# Editing a minibinder against Marinococcus HPr

The target is an HPr family phosphocarrier protein from Marinococcus.

Target sequence: MKQHSVRINLEEGLQARNTTALVRHALGYDCDIMVGKEDRWVDGKSLMGMMNLHGRKHEWLTLVTDGKEEATAMDALTAFLTTASSPKTGYSGSS

Starting binder, 90 residues: NVIKILELALLELQDEVSPEYDEFLNKVLLALMEKAMRKKPKKFSEVVEIVKEVVKKEGEENGEVDEEVAEKILKILLRILKKAKKKKKN

Predicted starting complex, target first:
């Protein structure tokens, strides 16, 4: 079992598309995943649960992963939640 | 669990709809979540009716997409829902 608290750095927080993408990642891992905000805990593989957290940028979440792929899941979910939304590509894009 | 079927369909819908409609999809997902939590459907037919009602309402009230786009997205979501139901039964 692994437990880690992360501060959401997604520019728009956990809105529908970001939450959908996060849940899709969670479903790909062979472990139990729970996500907590304040006193509320939800299944990290439940879209309805994750949407109901209403996570905003700069809010803290606690991730719990427990199972075969618990370490890999923790790293991937932490990276997803702490990655800033892509800025407009015009500056860095070049293409 | 029919709500799980809806969740799986919503996850797949993201792959079939252009990112330009993301704000519409966000409003639809939020409205579906709110109504599903309030109604707590137990039958697949109830989920289908909730989906039809929500997508049509958002398409009519949302100036970002017209009704034709909303209807296309509705057809895609209903197709995915029916596929997800069959897969779970098999």
């Amino acid at each position: 079992m692994k437990q880690h608290s992360v501060r959401i750095n997604l520019e728009e927080g956990l809105q529908a598309r970001n939450t959908t993408a996060l849940v899709r990642h969670a479903l790909g891992y062979d472990c139990d995943i729970m996500v907590g905000k304040e006193d509320r805990w939800v299944d990290g593989k439940s879209l309805m649960g994750m949407m109901n957290l209403h996570g905003r940028k700069h809010e803290w979440l606690t991730l719990v992963t427990d199972g075969k792929e618990e370490a890999t899941a923790m790293d991937a979910l932490t990276a997803f939640l702490t990655t800033a939304s892509s800025p407009k590509t015009g500056y860095s894009g070049s293409s | 669990n029919v709500i799980k079927i809806l969740e799986l369909a919503l996850l797949e819908l993201q792959d079939e709809v252009s990112p330009e409609y993301d704000e519409f999809l966000n409003k639809v997902l939020l409205a579906l979540m709110e109504k599903a939590m309030r109604k707590k459907p137990k039958k697949f037919s109830e989920v289908v009716e909730i989906v039809k009602e929500v997508v049509k309402k958002e398409g009519e009230e949302n100036g970002e997409v017209d009704e034709e786009v909303a209807e296309k997205i509705l057809k895609i979501l209903l197709r995915i829902l029916k596929k997800a139901k069959k897969k779970k039964k098999n």

The site spans two helical stretches of the target, one running from Ala16 to Arg24 and the other including Leu47, Met48, Met51 and Asn52. The binder meets them with its first two helices. All structures and binding effects here are computed, so they are plausible estimates and not measurements.

Each design is compared with the working design, the best one so far. Edited residues always belong to the binder, and the partners they touch belong to the target.

## 1. p.Leu8Ile/p.Asp22Glu/p.Ala36Pro

Leu8 grazes target Leu27, Asp22 forms a salt bridge with Arg17, and Ala36 has no steady partner. The change seems to hurt predicted binding, and no reliable pose emerges. Proline may disrupt the binder's second helix, though its effect is not isolated.

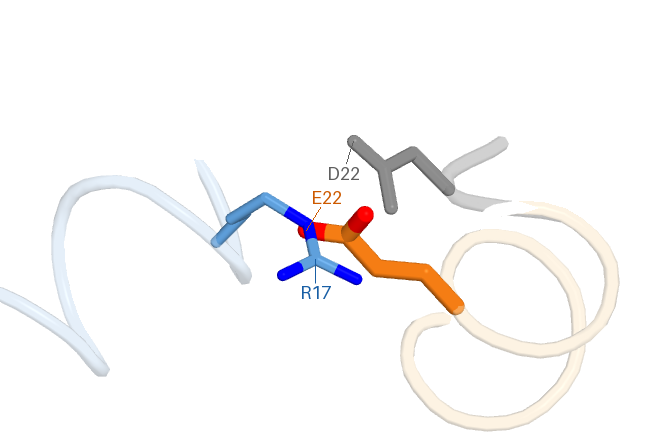
p.Asp22Glu near target Arg17, overlaid on the earlier pose, with the old side chain gray, the new one orange and target residues blue. Dashes in these pictures mark polar contacts in a single prediction; a bond that most other predictions lack is treated as absent in the text.

## 2. p.Ile3Leu/p.Leu11Asp/p.Asn26Leu

Ile3 rests on target Met48, Leu11 lies against Thr20 and Val23, and Asn26 hydrogen bonds to the Ala16 backbone. With these edits, predicted binding weakens, and the binder's placement becomes uncertain. Aspartate brings charge to a largely nonpolar contact, and leucine cannot make the side-chain bond of Asn26. Either could be responsible.

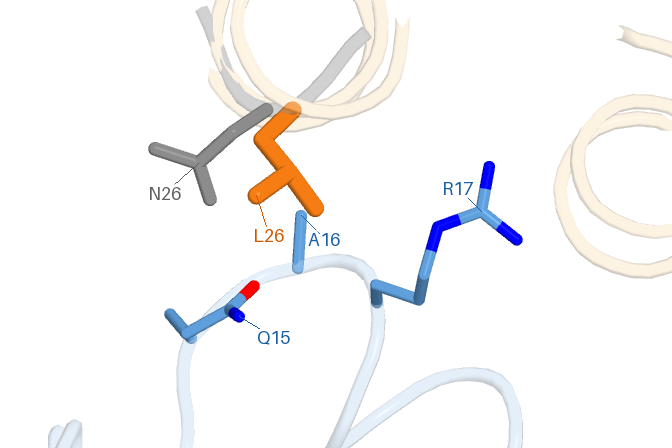
p.Asn26Leu overlaid on the earlier pose, with target Gln15, Ala16 and Arg17.

## 3. p.Lys4Glu/p.Glu7Leu/p.Gln14Glu

Lys4 brushes target Lys45, and Gln14 lies against Arg17 and Thr20. Glu7 contacts Leu47 and Met48 and hydrogen bonds to the Met48 backbone. Given these edits, the binder is predicted to bind worse, with no dependable pose. Placing acids near the target's basic residues apparently does not offset the loss of a polar group at position 7.

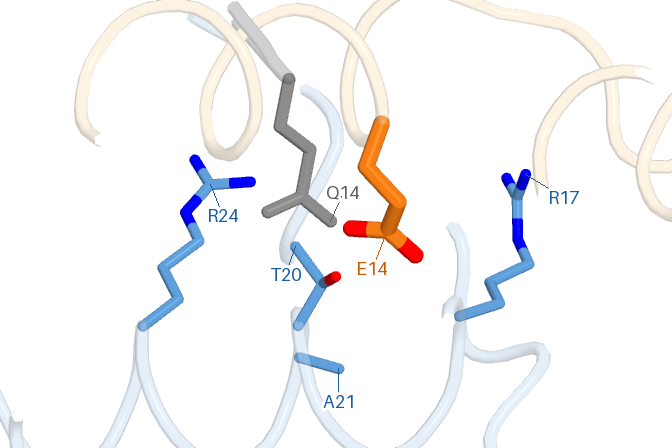
p.Gln14Glu with target Arg17, Thr20, Ala21 and Arg24.

## 4. p.Asp22Glu/p.Leu29Tyr/p.Leu30Gln

Asp22 pairs with target Arg17, Leu29 touches Ala16, and Leu30 touches Met51. The change seems to do little to predicted binding, and the starting binder remains the working design.

Glu22 keeps the salt bridge and Tyr29 still meets Ala16, but Gln30 finds no steady partner. Binder Gln14 also loses its packing on Thr20, and Asn26 its packing on Ala16. These contacts appear dispensable here, unless gains and losses cancel.

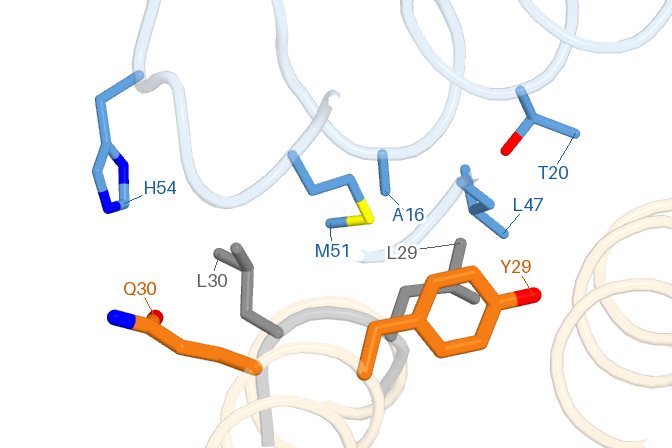
p.Leu29Tyr/p.Leu30Gln with target Ala16, Thr20, Leu47, Met51 and His54.

## 5. p.Glu7Leu

Glu7 sits against target Leu47 and Met48, bonding to the backbone of the latter. With p.Glu7Leu alone, modelled binding weakens and no pose is well supported. The neighboring side chains are greasy, but an exposed backbone still needs a hydrogen-bond partner, which probably explains why leucine is a poor substitute.

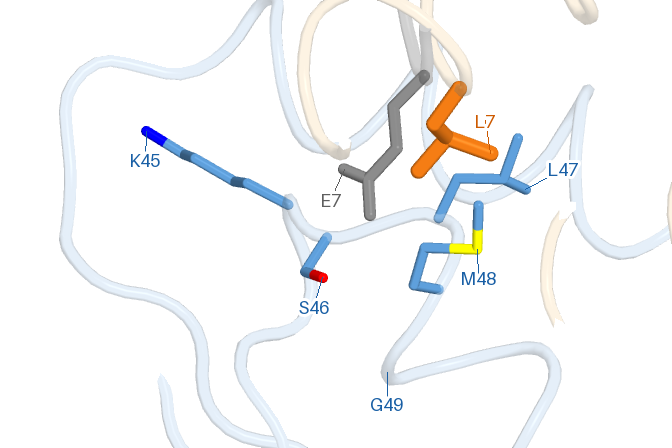
p.Glu7Leu overlaid on the earlier pose, with target Lys45 through Gly49.

## 6. p.Gln14Ile

Gln14, in the first helix, lies against target Arg17 and Thr20. Given isoleucine here, the binder is expected to bind better, and this becomes the working design.

Ile14 keeps both partners, and its backbone now hydrogen bonds to Arg17. A compact, branched hydrocarbon plausibly suits the threonine methyl group and the arginine's aliphatic stem better than a flexible amide does.

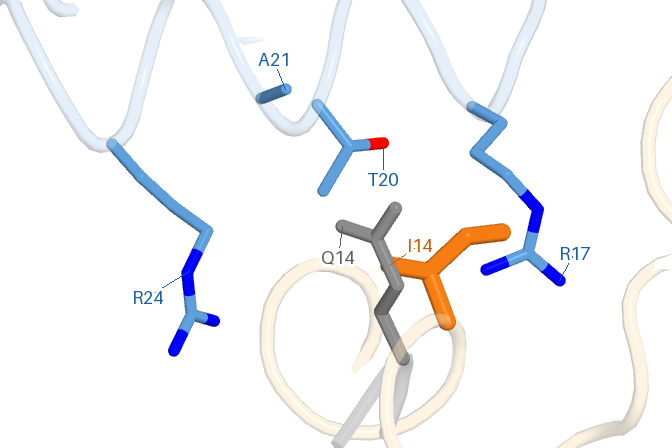
p.Gln14Ile with target Arg17, Thr20, Ala21 and Arg24.

## 7. p.Asn26Phe

In the working design, Asn26 touches target Gln15 and Ala16 and bonds to the Ala16 backbone. The p.Asn26Phe change seems to hurt predicted binding.

The ring keeps both neighbors and reaches Met51 and His54, but the hydrogen bond is gone. So are binder Lys4's bond to the target Lys45 backbone and binder Leu29's contact with Ala16. Broader packing apparently cannot replace a well-placed polar group.

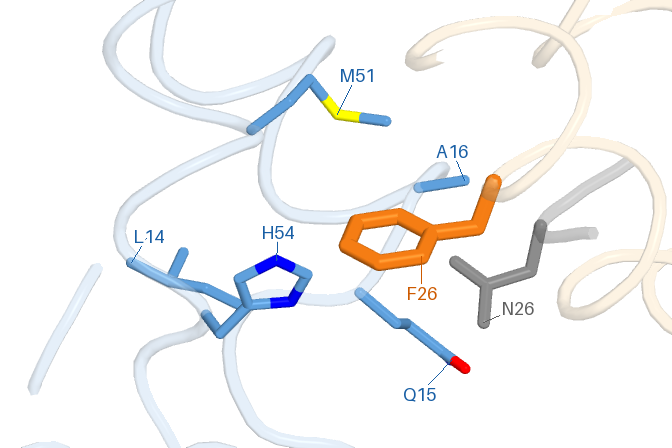
p.Asn26Phe with target Leu14, Gln15, Ala16, Met51 and His54.

## 8. p.Glu7Trp/p.Leu11Asp

Glu7 now bonds to target Ser46 as well as the Met48 backbone. Leu11 covers Thr20, Val23 and Leu47, and its backbone bonds to Arg24. With these edits, predicted binding weakens sharply, leaving no credible pose. A bulky ring at a polar anchor and a charge on a nonpolar patch are both likely liabilities.

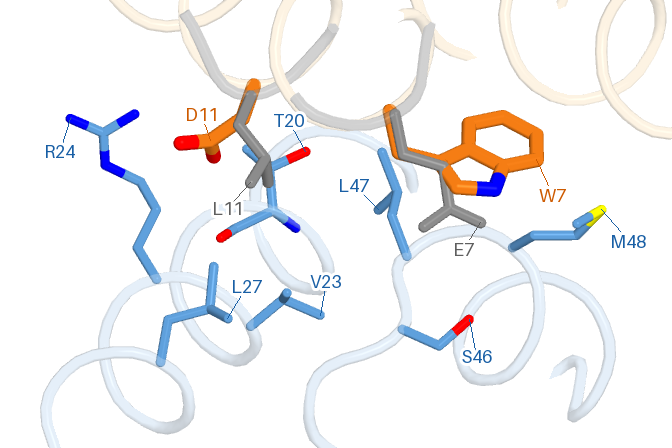
p.Glu7Trp/p.Leu11Asp overlaid on the earlier pose, with target Thr20, Val23, Arg24, Ser46, Leu47 and Met48.

## 9. p.Leu10Tyr/p.Leu29Phe

Leu10 rests on target Leu47, and Leu29 on Ala16. Given this pair, the binder is predicted to bind far worse, and it cannot be placed reliably. The rings may overcrowd the interface. Design 4 tolerates tyrosine at 29, so suspicion leans toward position 10 or the combination.

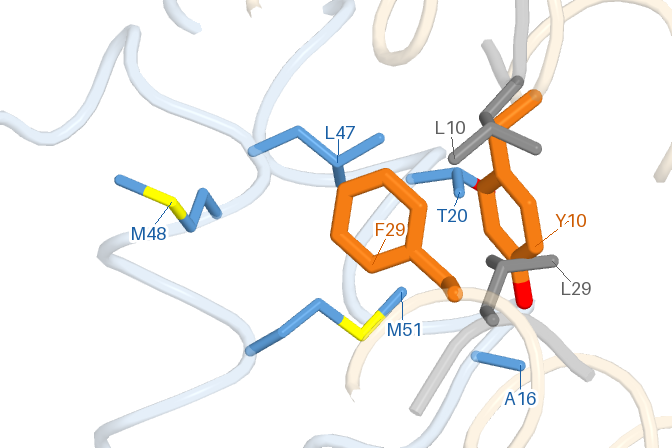
p.Leu10Tyr/p.Leu29Phe with target Ala16, Thr20, Leu47, Met48 and Met51.

## 10. p.Glu7Arg/p.Pro19Gln/p.Leu30Met

Glu7 bonds to target Ser46 and the Met48 backbone, Pro19 leans on Arg17 from a loop, and Leu30 touches Met51. The change seems to hurt predicted binding badly, and the pose is unresolved. Arginine cannot accept hydrogen bonds as glutamate does, and removing proline may loosen the loop. The causes cannot be separated.

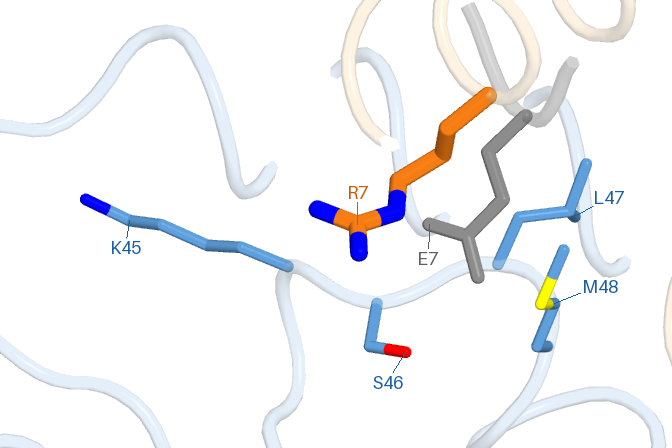
p.Glu7Arg with target Lys45, Ser46, Leu47 and Met48.

## 11. p.Val55Ile

Val55, in the third helix, has no steady target contact. With p.Val55Ile, computed binding holds steady, and the edit is not kept. Ile55 also lacks a partner, as might be expected of a conservative swap away from the interface.

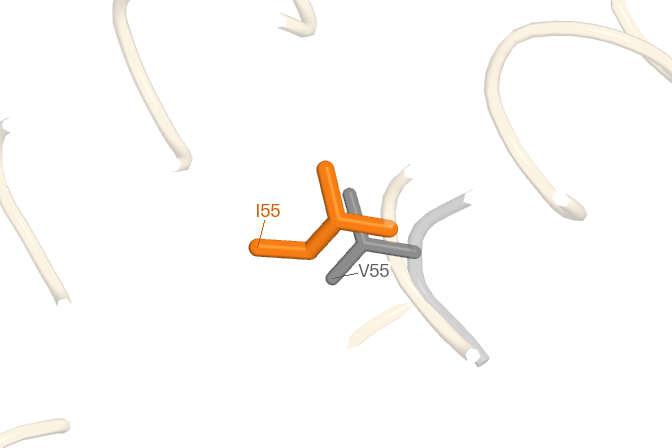
p.Val55Ile, with no target residue near enough to draw.

## 12. p.Ile14Leu/p.Leu29Gln

Ile14 lies against target Arg17 and Thr20, with its backbone bonded to Arg17, while Leu29 touches Ala16. Given these edits, the binder will likely bind worse in the model, which finds no convincing pose. Isoleucine's branching may matter at 14, or glutamine may be too polar at 29.

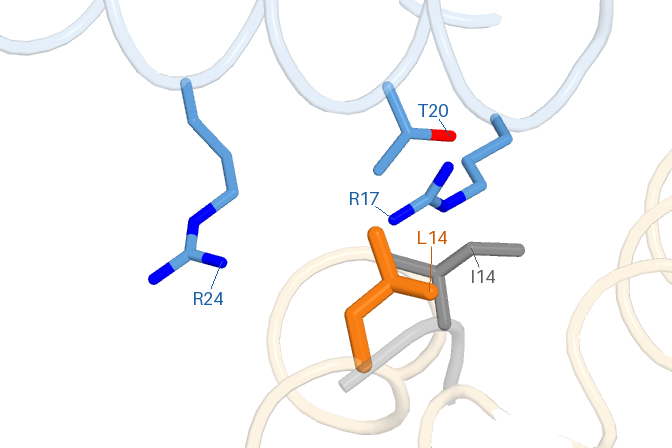
p.Ile14Leu with target Arg17, Thr20 and Arg24.

## 13. p.Glu7Asn/p.Leu30Val/p.Met33Gly

Glu7 bonds to target Ser46 and the Met48 backbone, Leu30 touches Met51, and Met33 lies on Met48. The change seems to help predicted binding greatly, and all three edits enter the working design.

Asn7 bonds to Ser46 and to the backbones of both Leu47 and Met48. Val30 meets Met51 and His54, with its backbone bonded to Asn52, while Gly33 only skims Met48 and Asn52. Elsewhere, binder Leu10 shifts from Leu47 to Met48, Ser18 reaches Tyr91, Asn26 gains a bond to Gln15, and Lys4 loses its bond to Lys45.

Smaller side chains may let the helices settle closer while keeping a polar anchor at 7. No single edit can take the credit.

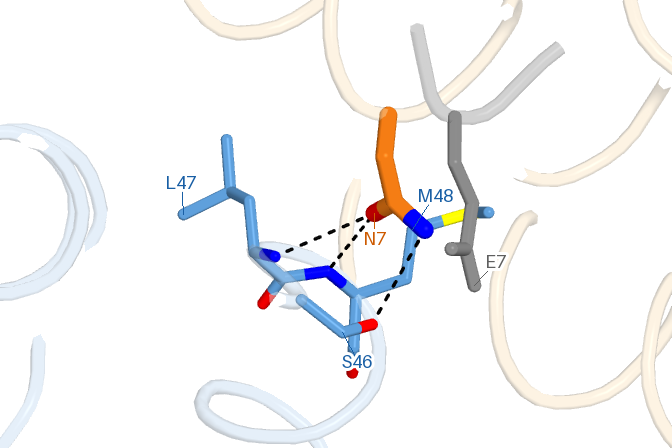
p.Glu7Asn with target Ser46, Leu47 and Met48.

## 14. p.Glu16His

Glu16, at the end of the first helix, makes only glancing contact with target Tyr91. With p.Glu16His, predicted binding is about unchanged, and the edit is not kept. His16 is equally marginal, although binder Ile14 picks up target Ala16. Position 16 seems too peripheral to matter much.

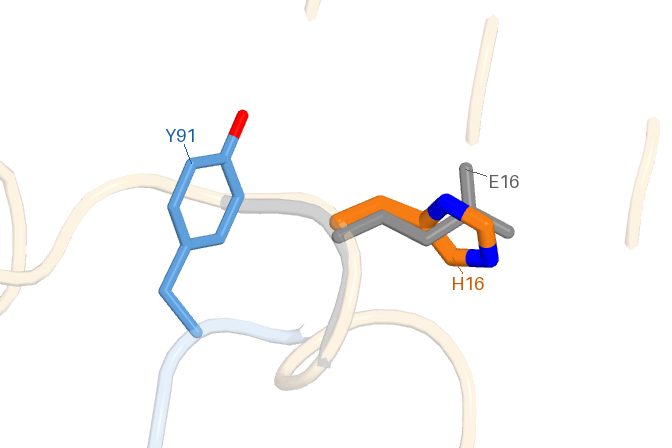
p.Glu16His with target Tyr91.

## 15. p.Leu11Gln/p.Ile14Gln/p.Asp22Glu

Leu11 covers target Thr20, Val23 and Leu47, Ile14 engages Arg17 and Thr20, and Asp22 forms a salt bridge with Arg17. Given these edits, the binder is expected to bind worse.

Gln11 loses Val23, and Gln14 trades Arg17 for Ala16. Glu22 bonds to the Ala16 and Arg17 backbones instead of forming the salt bridge, and binder Ser18 leaves Tyr91. Poorer nonpolar packing is a likely contributor, consistent with design 6.

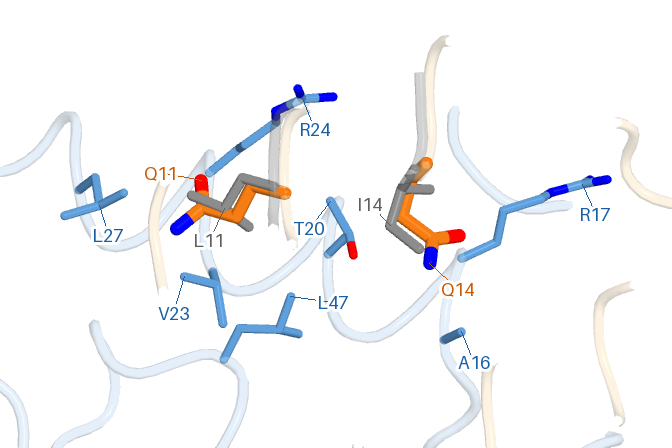
p.Leu11Gln/p.Ile14Gln with target Ala16, Arg17, Thr20, Val23, Arg24 and Leu47.

## 16. p.Ala36Val

Ala36, in the second helix, has no steady partner. The p.Ala36Val change seems to make little difference to predicted binding and is not carried forward. Val36 reaches target Met48, but binder Ser18 and Pro19 lose Tyr91, so the gain may be offset.

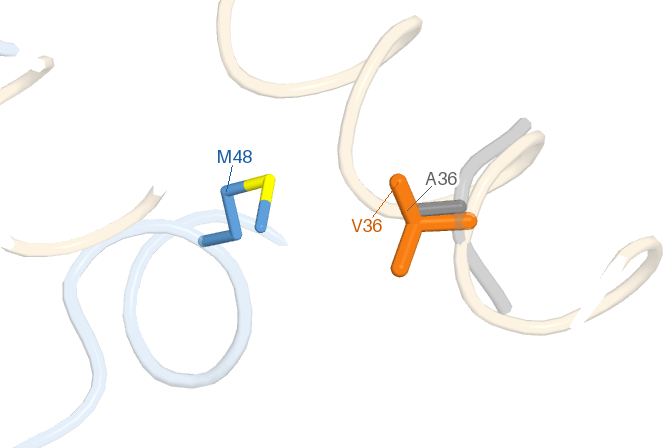
p.Ala36Val with target Met48.

## 17. p.Asn26Phe/p.Leu29Val/p.Lys72Arg

Asn26 bonds to target Gln15 and the Ala16 backbone. Leu29 now touches Ala16, Leu47 and Met51, and Lys72 has no steady partner. With these edits, modelled binding weakens.

Phe26 again spreads onto Met51 and His54 at the expense of hydrogen bonds. Val29 meets Leu47, Met48 and Met51, and Arg72 stays clear of the target. Binder Asp22 gains Ala16, but binder Ile14 and Val17 lose their backbone bonds to Arg17. Design 7 makes Phe26 the likeliest cause.

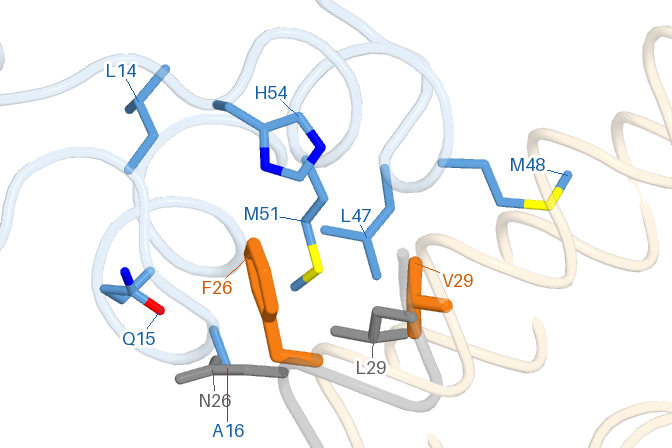
p.Asn26Phe/p.Leu29Val with target Gln15, Ala16, Leu47, Met48, Met51 and His54.

## 18. p.Ser18Asn/p.Leu29Val

Ser18, in the loop, touches target Tyr91 and bonds through its backbone to Arg17. Leu29 lies against Ala16, Leu47 and Met51. Given this pair, the binder is predicted to bind better, and both edits join the working design.

Asn18 only brushes Arg17, while Val29 exchanges Ala16 for Met48. Binder Leu11 gains packing on Arg24, Glu12 forms a salt bridge with that arginine, and Ile14 reaches Ala16. A small repositioning of the binder may explain the gain, but neither edit is tested alone.

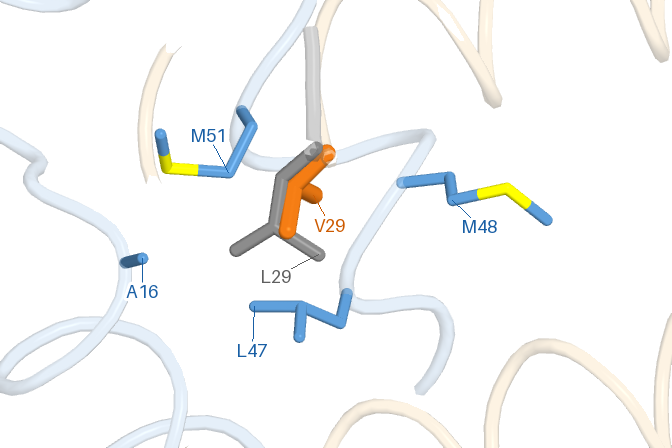
p.Leu29Val with target Ala16, Leu47, Met48 and Met51.

## What the predictions favor

The best design overall is design 18, which carries p.Glu7Asn/p.Gln14Ile/p.Ser18Asn/p.Leu29Val/p.Leu30Val/p.Met33Gly. It has a confidently modelled interface and is predicted to bind far better than the starting binder.

Final sequence: NVIKILNLALLELIDEVNPEYDEFLNKVVVALGEKAMRKKPKKFSEVVEIVKEVVKKEGEENGEVDEEVAEKILKILLRILKKAKKKKKN

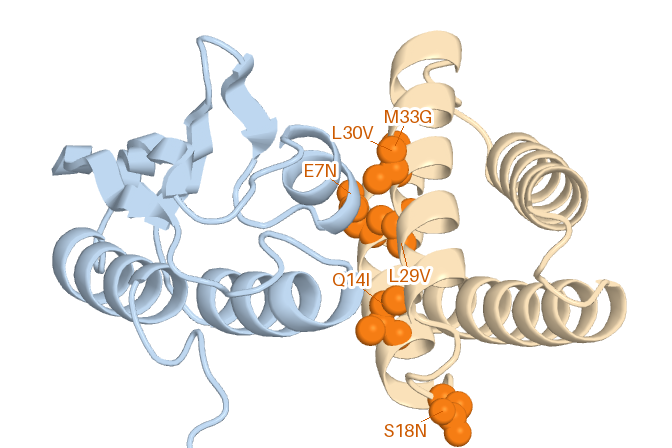
The whole final complex, with the target pale blue, the binder pale orange and side chains that differ from the start as orange spheres.

The predictions favor small polar anchors facing the target's backbone. Binder Asn7 serves target Ser46, Leu47 and Met48, and binder Asn26 serves Gln15 and Ala16. Leucine at 7 and phenylalanine at 26 each weaken predicted binding on their own.

Around these anchors, the predictions favor aliphatic packing. Binder Leu11 covers target Thr20, Val23 and Leu47, and binder Ile14, the only edit to help in isolation, covers Ala16, Arg17 and Thr20. Binder Leu6, Leu10, Val29 and Val30 together enclose target Met48 and Met51. The support for valine at 29 and 30, and for glycine at 33, comes only from combined edits.

The target's arginines are met by acids, with binder Asp22 at Arg17 and binder Glu12 and Asp15 at Arg24. The backbones of binder Leu11, Ile14 and Val17 add hydrogen bonds to these arginines.

On the weaker evidence of combined edits, the predictions disfavor bulky residues at binder positions 7 and 10, polar ones at 11, and proline in the second helix. The edits tried at 16 and 55, and valine at 36, offer little predicted gain.